# Tuning an antibody Fv against HPr

The target was the phosphocarrier protein HPr from Lachnospiraceae.

Target sequence (residues named without a prefix): MKQFDFVVQASVGIHARPAMQLVNLTRKFQSNIKLSYNGNSANAKNIVSVLMLRANQGAEVVFLINGPDEEEAYKQLQEFCETNL

Starting Fv (heavy chain H: and light chain L:, each numbered sequentially): VH: QVQLVQSGAEVKKPGASVKVSCKASGYTFTSYLINWMRQAPGQGLEWMGWIVPAIGEPTYADKFQGRVTFTLDTSISTAYMELSRLRSDDTAVYYCARALDNGGVGNFAYWGQGTLVTVSS VL: DVVMTQSPLSLPVTLGQPASISCRSSQSLDVGEGDDDLHWYLQKPGQSPQLLIYLASNRASGVPDRFSGSGSGTDFTLKISRVEAEDVGVYYCMQSKDLPLTFGQGTKLEIK

Backbone model:
Amino acid sequence: MKQFDFVVQASVGIHARPAMQLVNLTRKFQSNIKLSYNGNSANAKNIVSVLMLRANQGAEVVFLINGPDEEEAYKQLQEFCETNL
Amino acid sequence: QVQLVQSGAEVKKPGASVKVSCKASGYTFTSYLINWMRQAPGQGLEWMGWIVPAIGEPTYADKFQGRVTFTLDTSISTAYMELSRLRSDDTAVYYCARALDNGGVGNFAYWGQGTLVTVSS
Amino acid sequence: DVVMTQSPLSLPVTLGQPASISCRSSQSLDVGEGDDDLHWYLQKPGQSPQLLIYLASNRASGVPDRFSGSGSGTDFTLKISRVEAEDVGVYYCMQSKDLPLTFGQGTKLEIK
Repeated sequence: MKQFDFVVQASVGIHARPAMQLVNLTRKFQSNIKLSYNGNSANAKNIVSVLMLRANQGAEVVFLINGPDEEEAYKQLQEFCETNL
Repeated sequence: QVQLVQSGAEVKKPGASVKVSCKASGYTFTSYLINWMRQAPGQGLEWMGWIVPAIGEPTYADKFQGRVTFTLDTSISTAYMELSRLRSDDTAVYYCARALDNGGVGNFAYWGQGTLVTVSS
Repeated sequence: DVVMTQSPLSLPVTLGQPASISCRSSQSLDVGEGDDDLHWYLQKPGQSPQLLIYLASNRASGVPDRFSGSGSGTDFTLKISRVEAEDVGVYYCMQSKDLPLTFGQGTKLEIK
């Protein structure tokens, strides 16, 4: 199991295009990926659940990654967040 | 048994607005995006945007930004698309659609029957 | 925007013969191994579009196995092994990797 926190920097937040791009990335991995914000949790492979978090700019989100490719998922998700969120 | 039933055909003058309804049944309305597409006569399909029914948050394709508004009435499981300042090139069949599952985008398994909007002077 | 280009735009086919439709995207639709964000629809005359193939190669429920999808990256193909009269209509590919979601121009399949 891997876990990291991230503070959303993107002005649009985790909505529309960034949310879809996040889901496109998470779906590449076999690992289960959860995204949490403000006491709510989403399956990060589910676009509706991610959008329902309403994680705007400044939101502190937590990724939980568990599965056979969790190390690679952890690395790529951190890079995605730094570059796109 | 998932169904999307749209309102009937409309004839409008240039400069008017039109509001198309899409009533959903057979599933949990708030669990899925509602997407809107249109198709001008003899032309291809064009995505207009989506709305997140649980929170009422729309996303519009840039081409329609400023003229289109997506709204909801969750108490009757209904989505609405309103297009303002109509032009003759807005004549099209307008569709609502829902994806196969709530994990994906673009796999629209369920479509409304379509609503013809005719804009003529 | 991702531009989707279909070929051919008009496809006259003899009943019982195979048909093949090409779709090319201006950007890679690869979202990971085996899950390209490319979908195929059939719009029969006077009807709403119906989903045929999703994620490049998965047949939607109720779609006959004579329909198959293949390809990856920027090049995709829809094949019909034996065309039947009920297959008449316009075929569209559509990408969901980026916003806005975009469709190909359509391929009109006709029985000659």

Every structure and outcome here was computed, and none was confirmed by experiment.

## 1. H:D101E and H:V105I

The first mutant enlarged two CDR-H3 residues: H:D101, which grazed R27, and H:V105, which rested against M20 and I47. The complex was predicted to hold about as tightly as the starting one, so the start remained the current lead. Isoleucine kept both hydrophobic partners and glutamate found no steady contact, suggesting that the extra carbons added little.

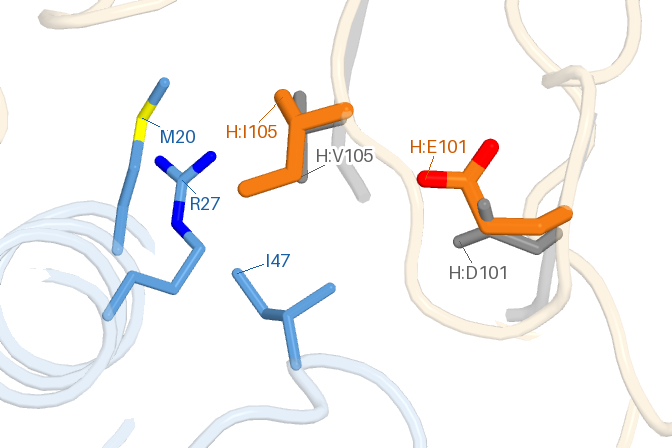
H:V105I and H:D101E near M20, R27 and I47, with old side chains gray, new ones orange and target residues blue. These views use one predicted model apiece and draw its polar contacts as dashes; only those that persist from model to model count as bonds in the text.

## 2. L:D37F

In CDR-L1, an aspartate that scarcely reached N24 became phenylalanine. Carrying L:D37F, the Fv was predicted to be a stronger binder, and it became the current lead. The ring lay against N24, probably covering a patch of helix that the short, charged aspartate could not.

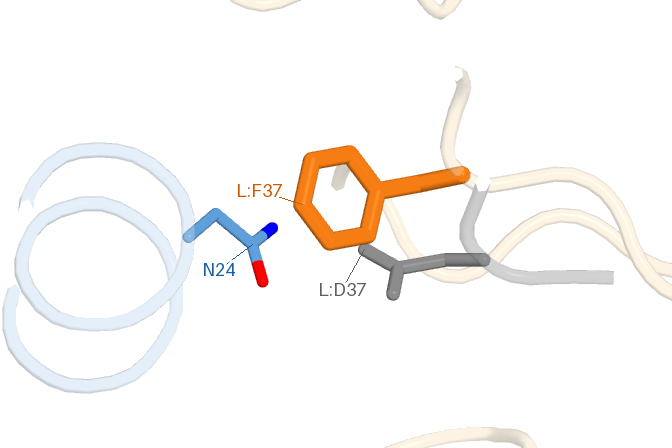
L:D37F beside target residue N24.

## 3. H:L33E

This mutation put a charge in CDR-H1, where leucine sat against I47 and V48. The computed outcome was a greatly destabilized complex, and leucine stayed. No reliable pose emerged, so the new contacts were unknown. A likely explanation was the cost of stripping water from a carboxylate beside two hydrophobic side chains.

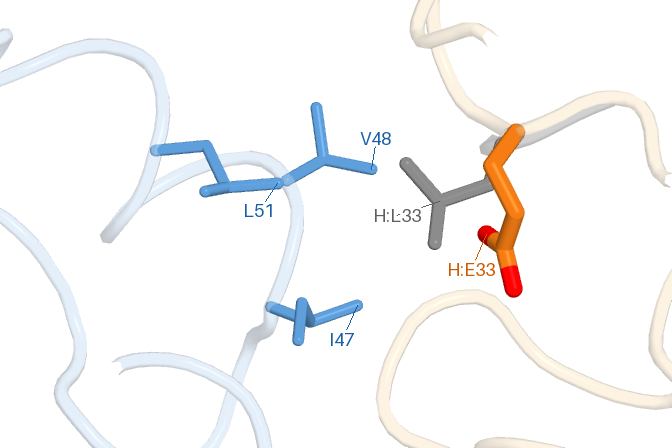
H:L33E with target residues I47, V48 and L51.

## 4. L:F37Y

Next, the ring lying against N24 received a hydroxyl. With L:F37Y installed, the Fv was expected to be an equivalent binder, and the current lead kept phenylalanine. Tyrosine preserved the packing and added a hydrogen bond to the N24 backbone. The shared ring seemed to matter most, with the new bond perhaps only replacing one to water.

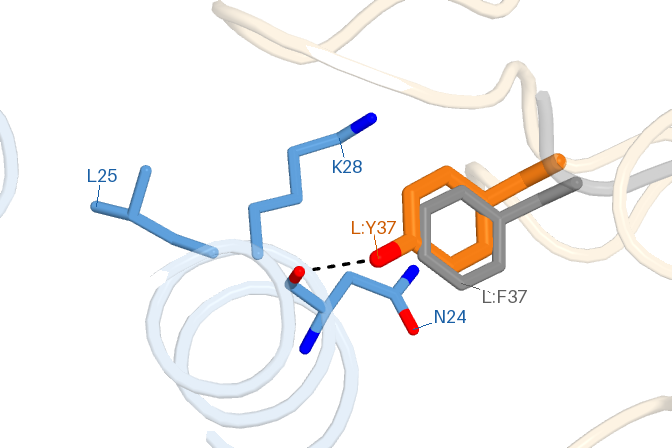
L:F37Y alongside target residues N24, L25 and K28.

## 5. H:N102R and L:L99W

H:N102 in CDR-H3 touched and hydrogen-bonded to N46. L:L99 in CDR-L3 nestled among A16, R17 and M20, with its backbone bonded to R17. Enlarging both reduced predicted binding, and neither change was kept.

Arginine still touched N46 and made a backbone bond with I47, while tryptophan retained leucine's neighbors. However, both earlier hydrogen bonds disappeared, and H:V105 left I47. The added bulk may have disturbed the fit, though either mutation could have been responsible.

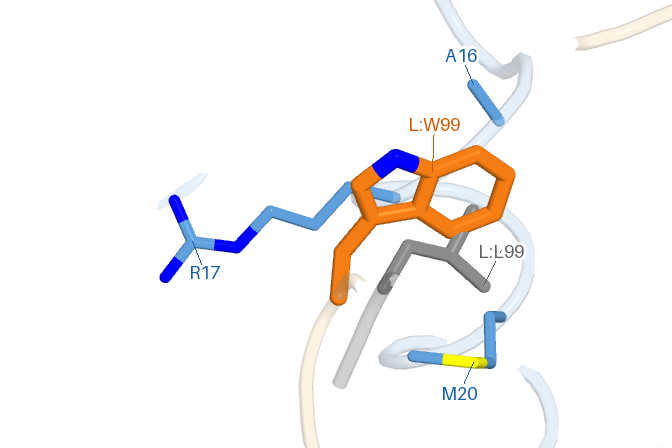
L:L99W among target residues A16, R17 and M20.

## 6. H:E57Q and L:G32S

H:E57 in CDR-H2 hydrogen-bonded to H15, while L:G32 in CDR-L1 only brushed K28. The modelled mutant complex held about as tightly as the current lead, which stayed in place. Glutamine lost H15 and merely grazed L51, whereas serine bonded to Q76 and, through its backbone, to K28. A loss and a gain may have cancelled, or both may have been unimportant.

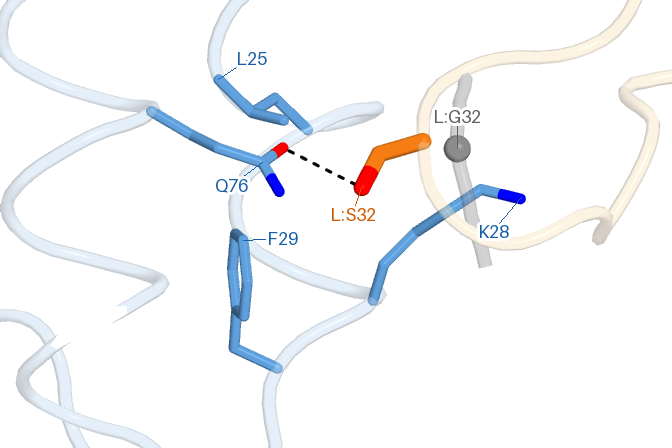
L:G32S with target residues L25, K28, F29 and Q76.

## 7. L:L99S

Here the leucine among A16, R17 and M20 was changed on its own. Carrying L:L99S, the Fv was predicted to be a weaker binder than the current lead and was set aside. Serine touched only R17 and lost the backbone bond to it. L:L101 moved against M20, and L:E33 came near the similarly charged E72. A small polar residue probably could not replace leucine's hydrophobic coverage.

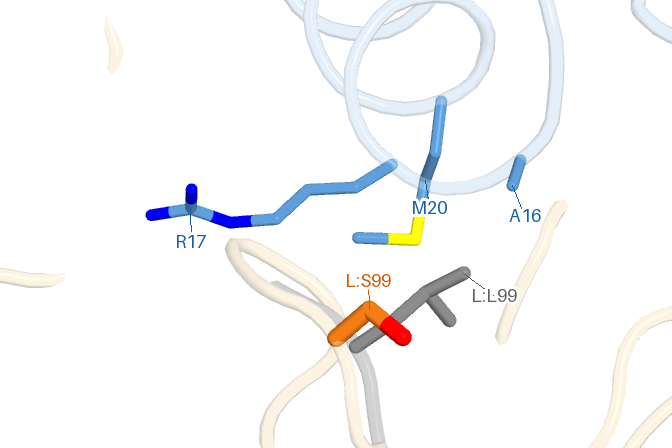
L:L99S beside target residues A16, R17 and M20.

## 8. H:T59Y and L:D98V

H:T59 in CDR-H2 leaned on A16, and L:D98 in CDR-L3 formed a salt bridge with R17. The predicted outcome of replacing both was a much less stable complex, so the pair was dropped.

Tyrosine kept A16 and hydrogen-bonded to R17, but valine hardly reached R17 or M20, and H:V52 parted from L51. The missing salt bridge was a plausible cause, although this mutant did not isolate it.

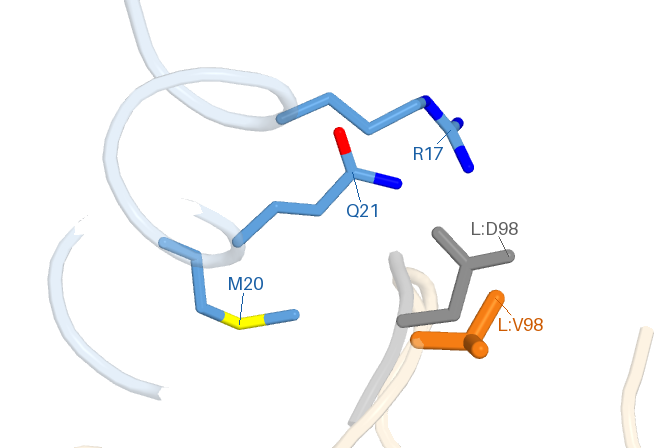
L:D98V near target residues R17, M20 and Q21.

## 9. L:S96V and L:D98Y

This CDR-L3 pair replaced the same aspartate along with L:S96, whose backbone hydrogen-bonded to N24. With both installed, the Fv was expected to be a far inferior binder, and the current lead stood. Valine only skimmed M20 and N24, as tyrosine did R17 and M20. Both mutants lacking the R17 salt bridge had now fared badly, which implicated L:D98 without clearing the accompanying mutations.

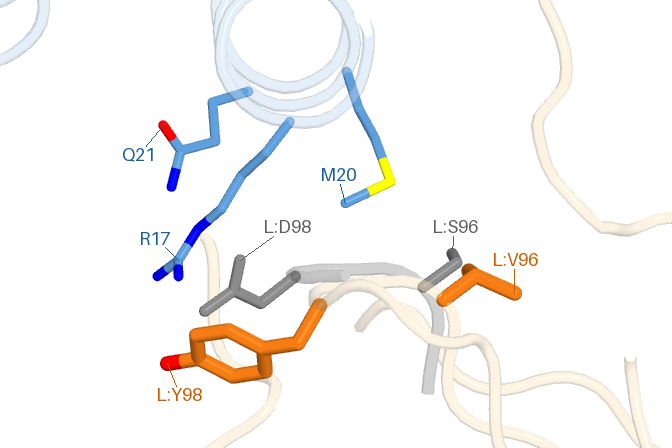
L:D98Y and L:S96V with target residues R17, M20 and Q21.

## 10. L:K97H

Between those positions, L:K97 made only glancing contact with M20, Q21 and N24. Swapping it for histidine did essentially nothing to predicted binding, and lysine was retained. Histidine was just as loosely engaged with the same residues, suggesting that neither side chain contributed much.

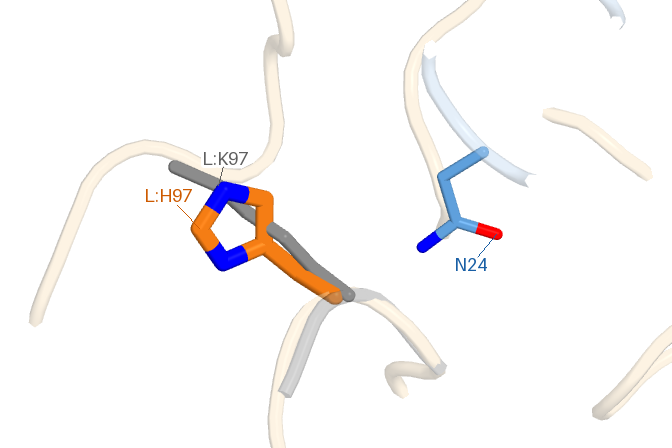
L:K97H near target residue N24.

## 11. H:G103E

Glutamate replaced a CDR-H3 glycine whose backbone hydrogen-bonded to R27. The resulting complex was predicted to hold more tightly, and this mutant became the current lead.

The backbone bond survived while its surroundings shifted. R27 gained a salt bridge with L:D35 and contact with L:F37, but lost a bridge it had by then formed with H:D101. H:N102 gained packing against I47 and lost its N46 hydrogen bond, and H:W50 left M20. Extra negative charge near R27 may have helped, but no single contact explained the gain.

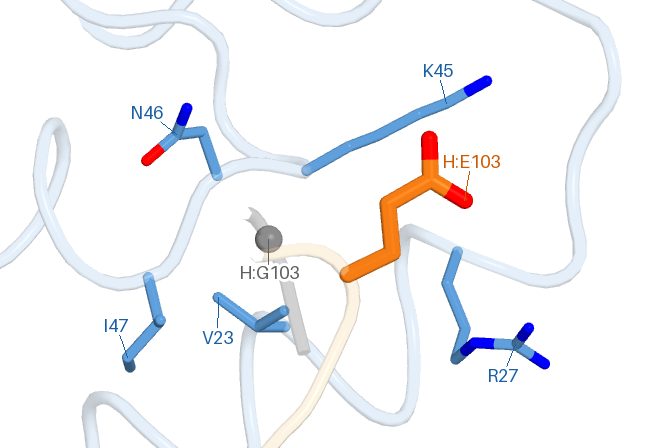
H:G103E among target residues V23, R27, K45, N46 and I47.

## 12. H:S31W and L:G32N

Both original residues sat at the fringe, H:S31 in CDR-H1 just reaching V48 and L:G32 just reaching K28. Carrying the two mutations, the Fv was predicted to be a stronger binder and took over as the current lead.

Tryptophan still only grazed V48. Asparagine settled against L25 and Q76, hydrogen-bonded to Q76 and made a backbone bond to K28, while L:V31 lost its own. The contacts pointed toward L:N32, but the tryptophan could also have contributed.

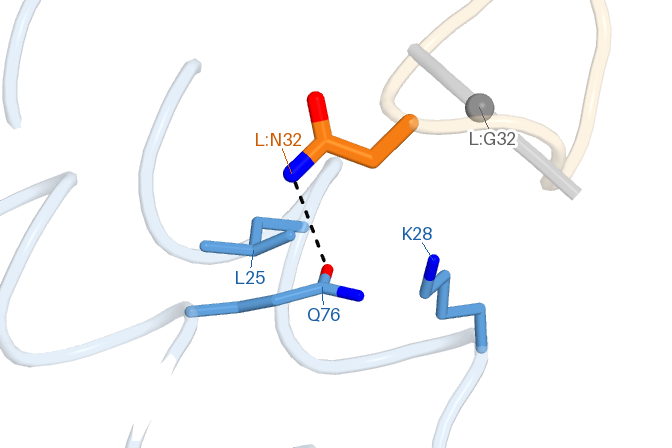
L:G32N with target residues L25, K28 and Q76.

## 13. L:N32S

The new asparagine, engaged with L25, K28 and Q76, was then shortened to serine. The computed outcome was a complex of about unchanged stability, so asparagine stayed. Serine kept the backbone bond to K28 and rested against that residue, but gave up L25 and Q76. Those contacts therefore looked dispensable or replaceable, leaving the source of the previous gain unsettled.

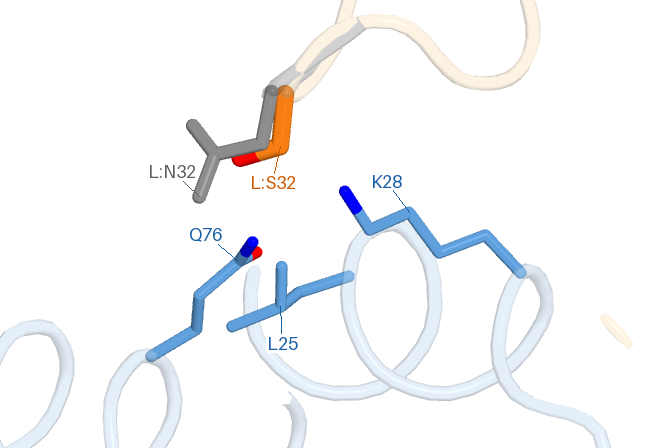
L:N32S beside target residues L25, K28 and Q76.

## 14. L:L55K

In CDR-L2, a leucine with only marginal contact to R27 became lysine. This sharply reduced predicted binding, and the mutation was discarded. Lysine placed a positive charge close to R27, and H:N102 lost its hold on N46 and I47. New contacts from H:E103 to R27 and I47, and from H:W50 to M20, apparently could not compensate. Repulsion probably unsettled the neighboring CDR-H3 loop.

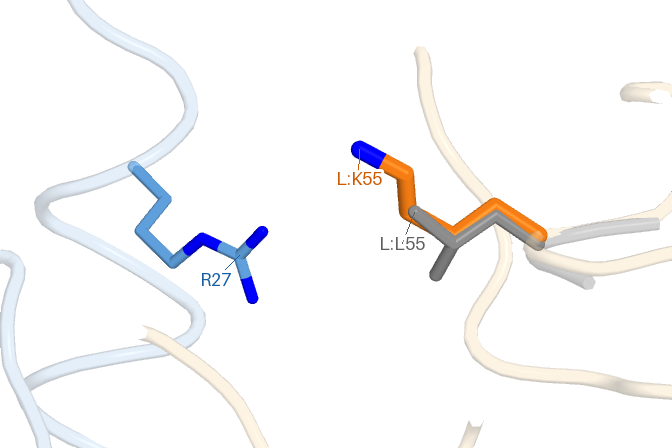
L:L55K next to target residue R27.

## 15. L:S96Y

Tyrosine replaced the small CDR-L3 serine whose backbone bonded to N24. With L:S96Y installed, the Fv was expected to be an inferior binder, and serine was kept.

Tyrosine preserved that bond and pressed against M20. Elsewhere, H:N102 lost packing with I47 and V48, and H:E103 lost its backbone bond to R27. H:W50, H:N102 and H:V105 picked up contacts with M20, N46 and R27, respectively. The ring may have crowded CDR-H3 into a poorer arrangement.

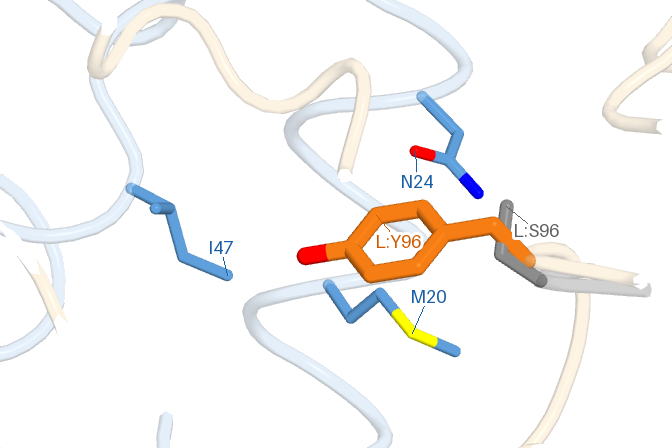
L:S96Y with target residues M20, N24 and I47.

## 16. H:E103K

In the current lead, H:E103 held R27 through both a backbone hydrogen bond and a salt bridge. With its charge reversed, the complex was predicted to hold far less tightly, so glutamate remained. Lysine lost both interactions and only brushed V23, R27 and K45, while H:N102 slipped off V48. A positive side chain was probably unwelcome near R27 and K45, consistent with glutamate's advantage over glycine.

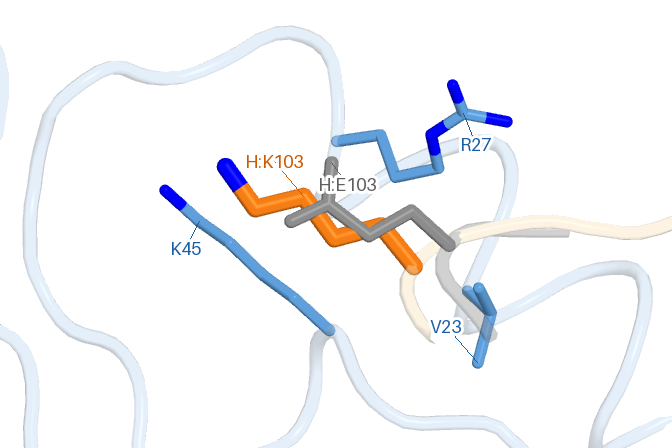
H:E103K near target residues V23, R27 and K45.

## 17. H:L33M

The leucine against I47 and V48 was exchanged for methionine. Carrying H:L33M, the Fv was predicted to bind much like the current lead, which was retained. Methionine kept I47 but not V48, and packing lapsed between H:V52 and L51 and between H:N102 and I47. Set beside the glutamate mutant, this suggested that hydrophobic character mattered more here than exact shape.

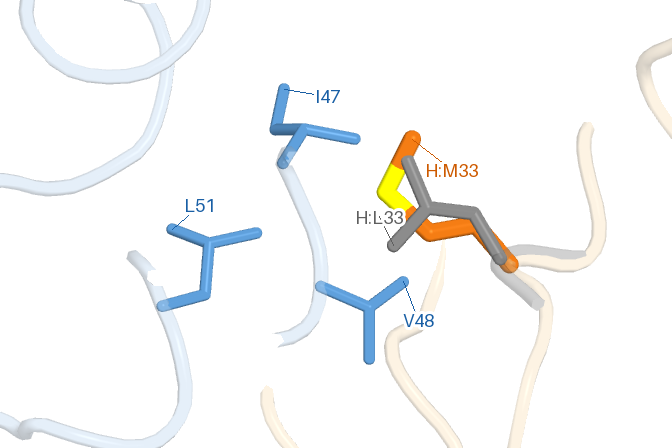
H:L33M alongside target residues I47, V48 and L51.

## The final design and what HPr asked of a binder

The best design overall was mutant 12, which carried L:D37F, H:G103E, H:S31W and L:G32N. It was predicted to bind far better than the start, with a confidently modelled interface.

Final sequence: VH: QVQLVQSGAEVKKPGASVKVSCKASGYTFTWYLINWMRQAPGQGLEWMGWIVPAIGEPTYADKFQGRVTFTLDTSISTAYMELSRLRSDDTAVYYCARALDNEGVGNFAYWGQGTLVTVSS VL: DVVMTQSPLSLPVTLGQPASISCRSSQSLDVNEGDDFLHWYLQKPGQSPQLLIYLASNRASGVPDRFSGSGSGTDFTLKISRVEAEDVGVYYCMQSKDLPLTFGQGTKLEIK

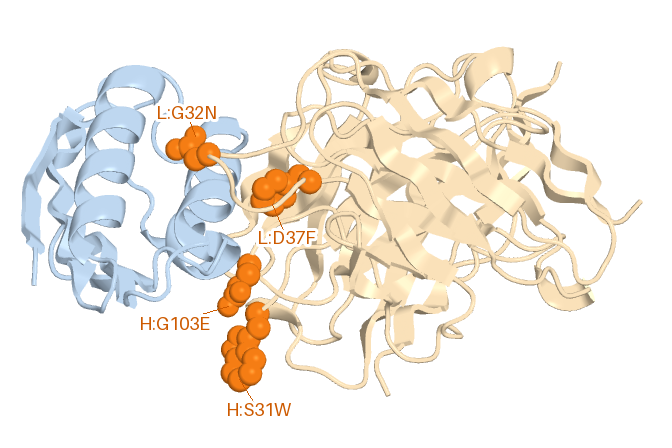
The whole final complex, with the target pale blue, the binder pale orange and side chains that differ from the start as orange spheres.

The predictions favored hydrophobic side chains of moderate size on the target's nonpolar patches: leucine or methionine at H:33 beside I47, and leucine at L:99 against A16, R17 and M20. Valine, or apparently isoleucine, suited H:105 between M20 and I47. In CDR-H2, H:V52, H:A54 and H:I55 covered L51, M52 and R54, though they were never varied. Against N24, an aromatic ring at L:37 was preferred to aspartate.

The predictions also favored acidic partners for the target's arginines, with H:E103 and L:D35 at R27 and, on the evidence of double mutants, L:D98 at R17. Serine at L:96 and asparagine at H:102 looked worth keeping, while L:32 accepted asparagine or serine alike. The changes to avoid were positive charge near R27, a carboxylate against I47 and V48, a bulky ring at L:96, a small polar residue at L:99 and, probably, any loss of the salt bridge to R17.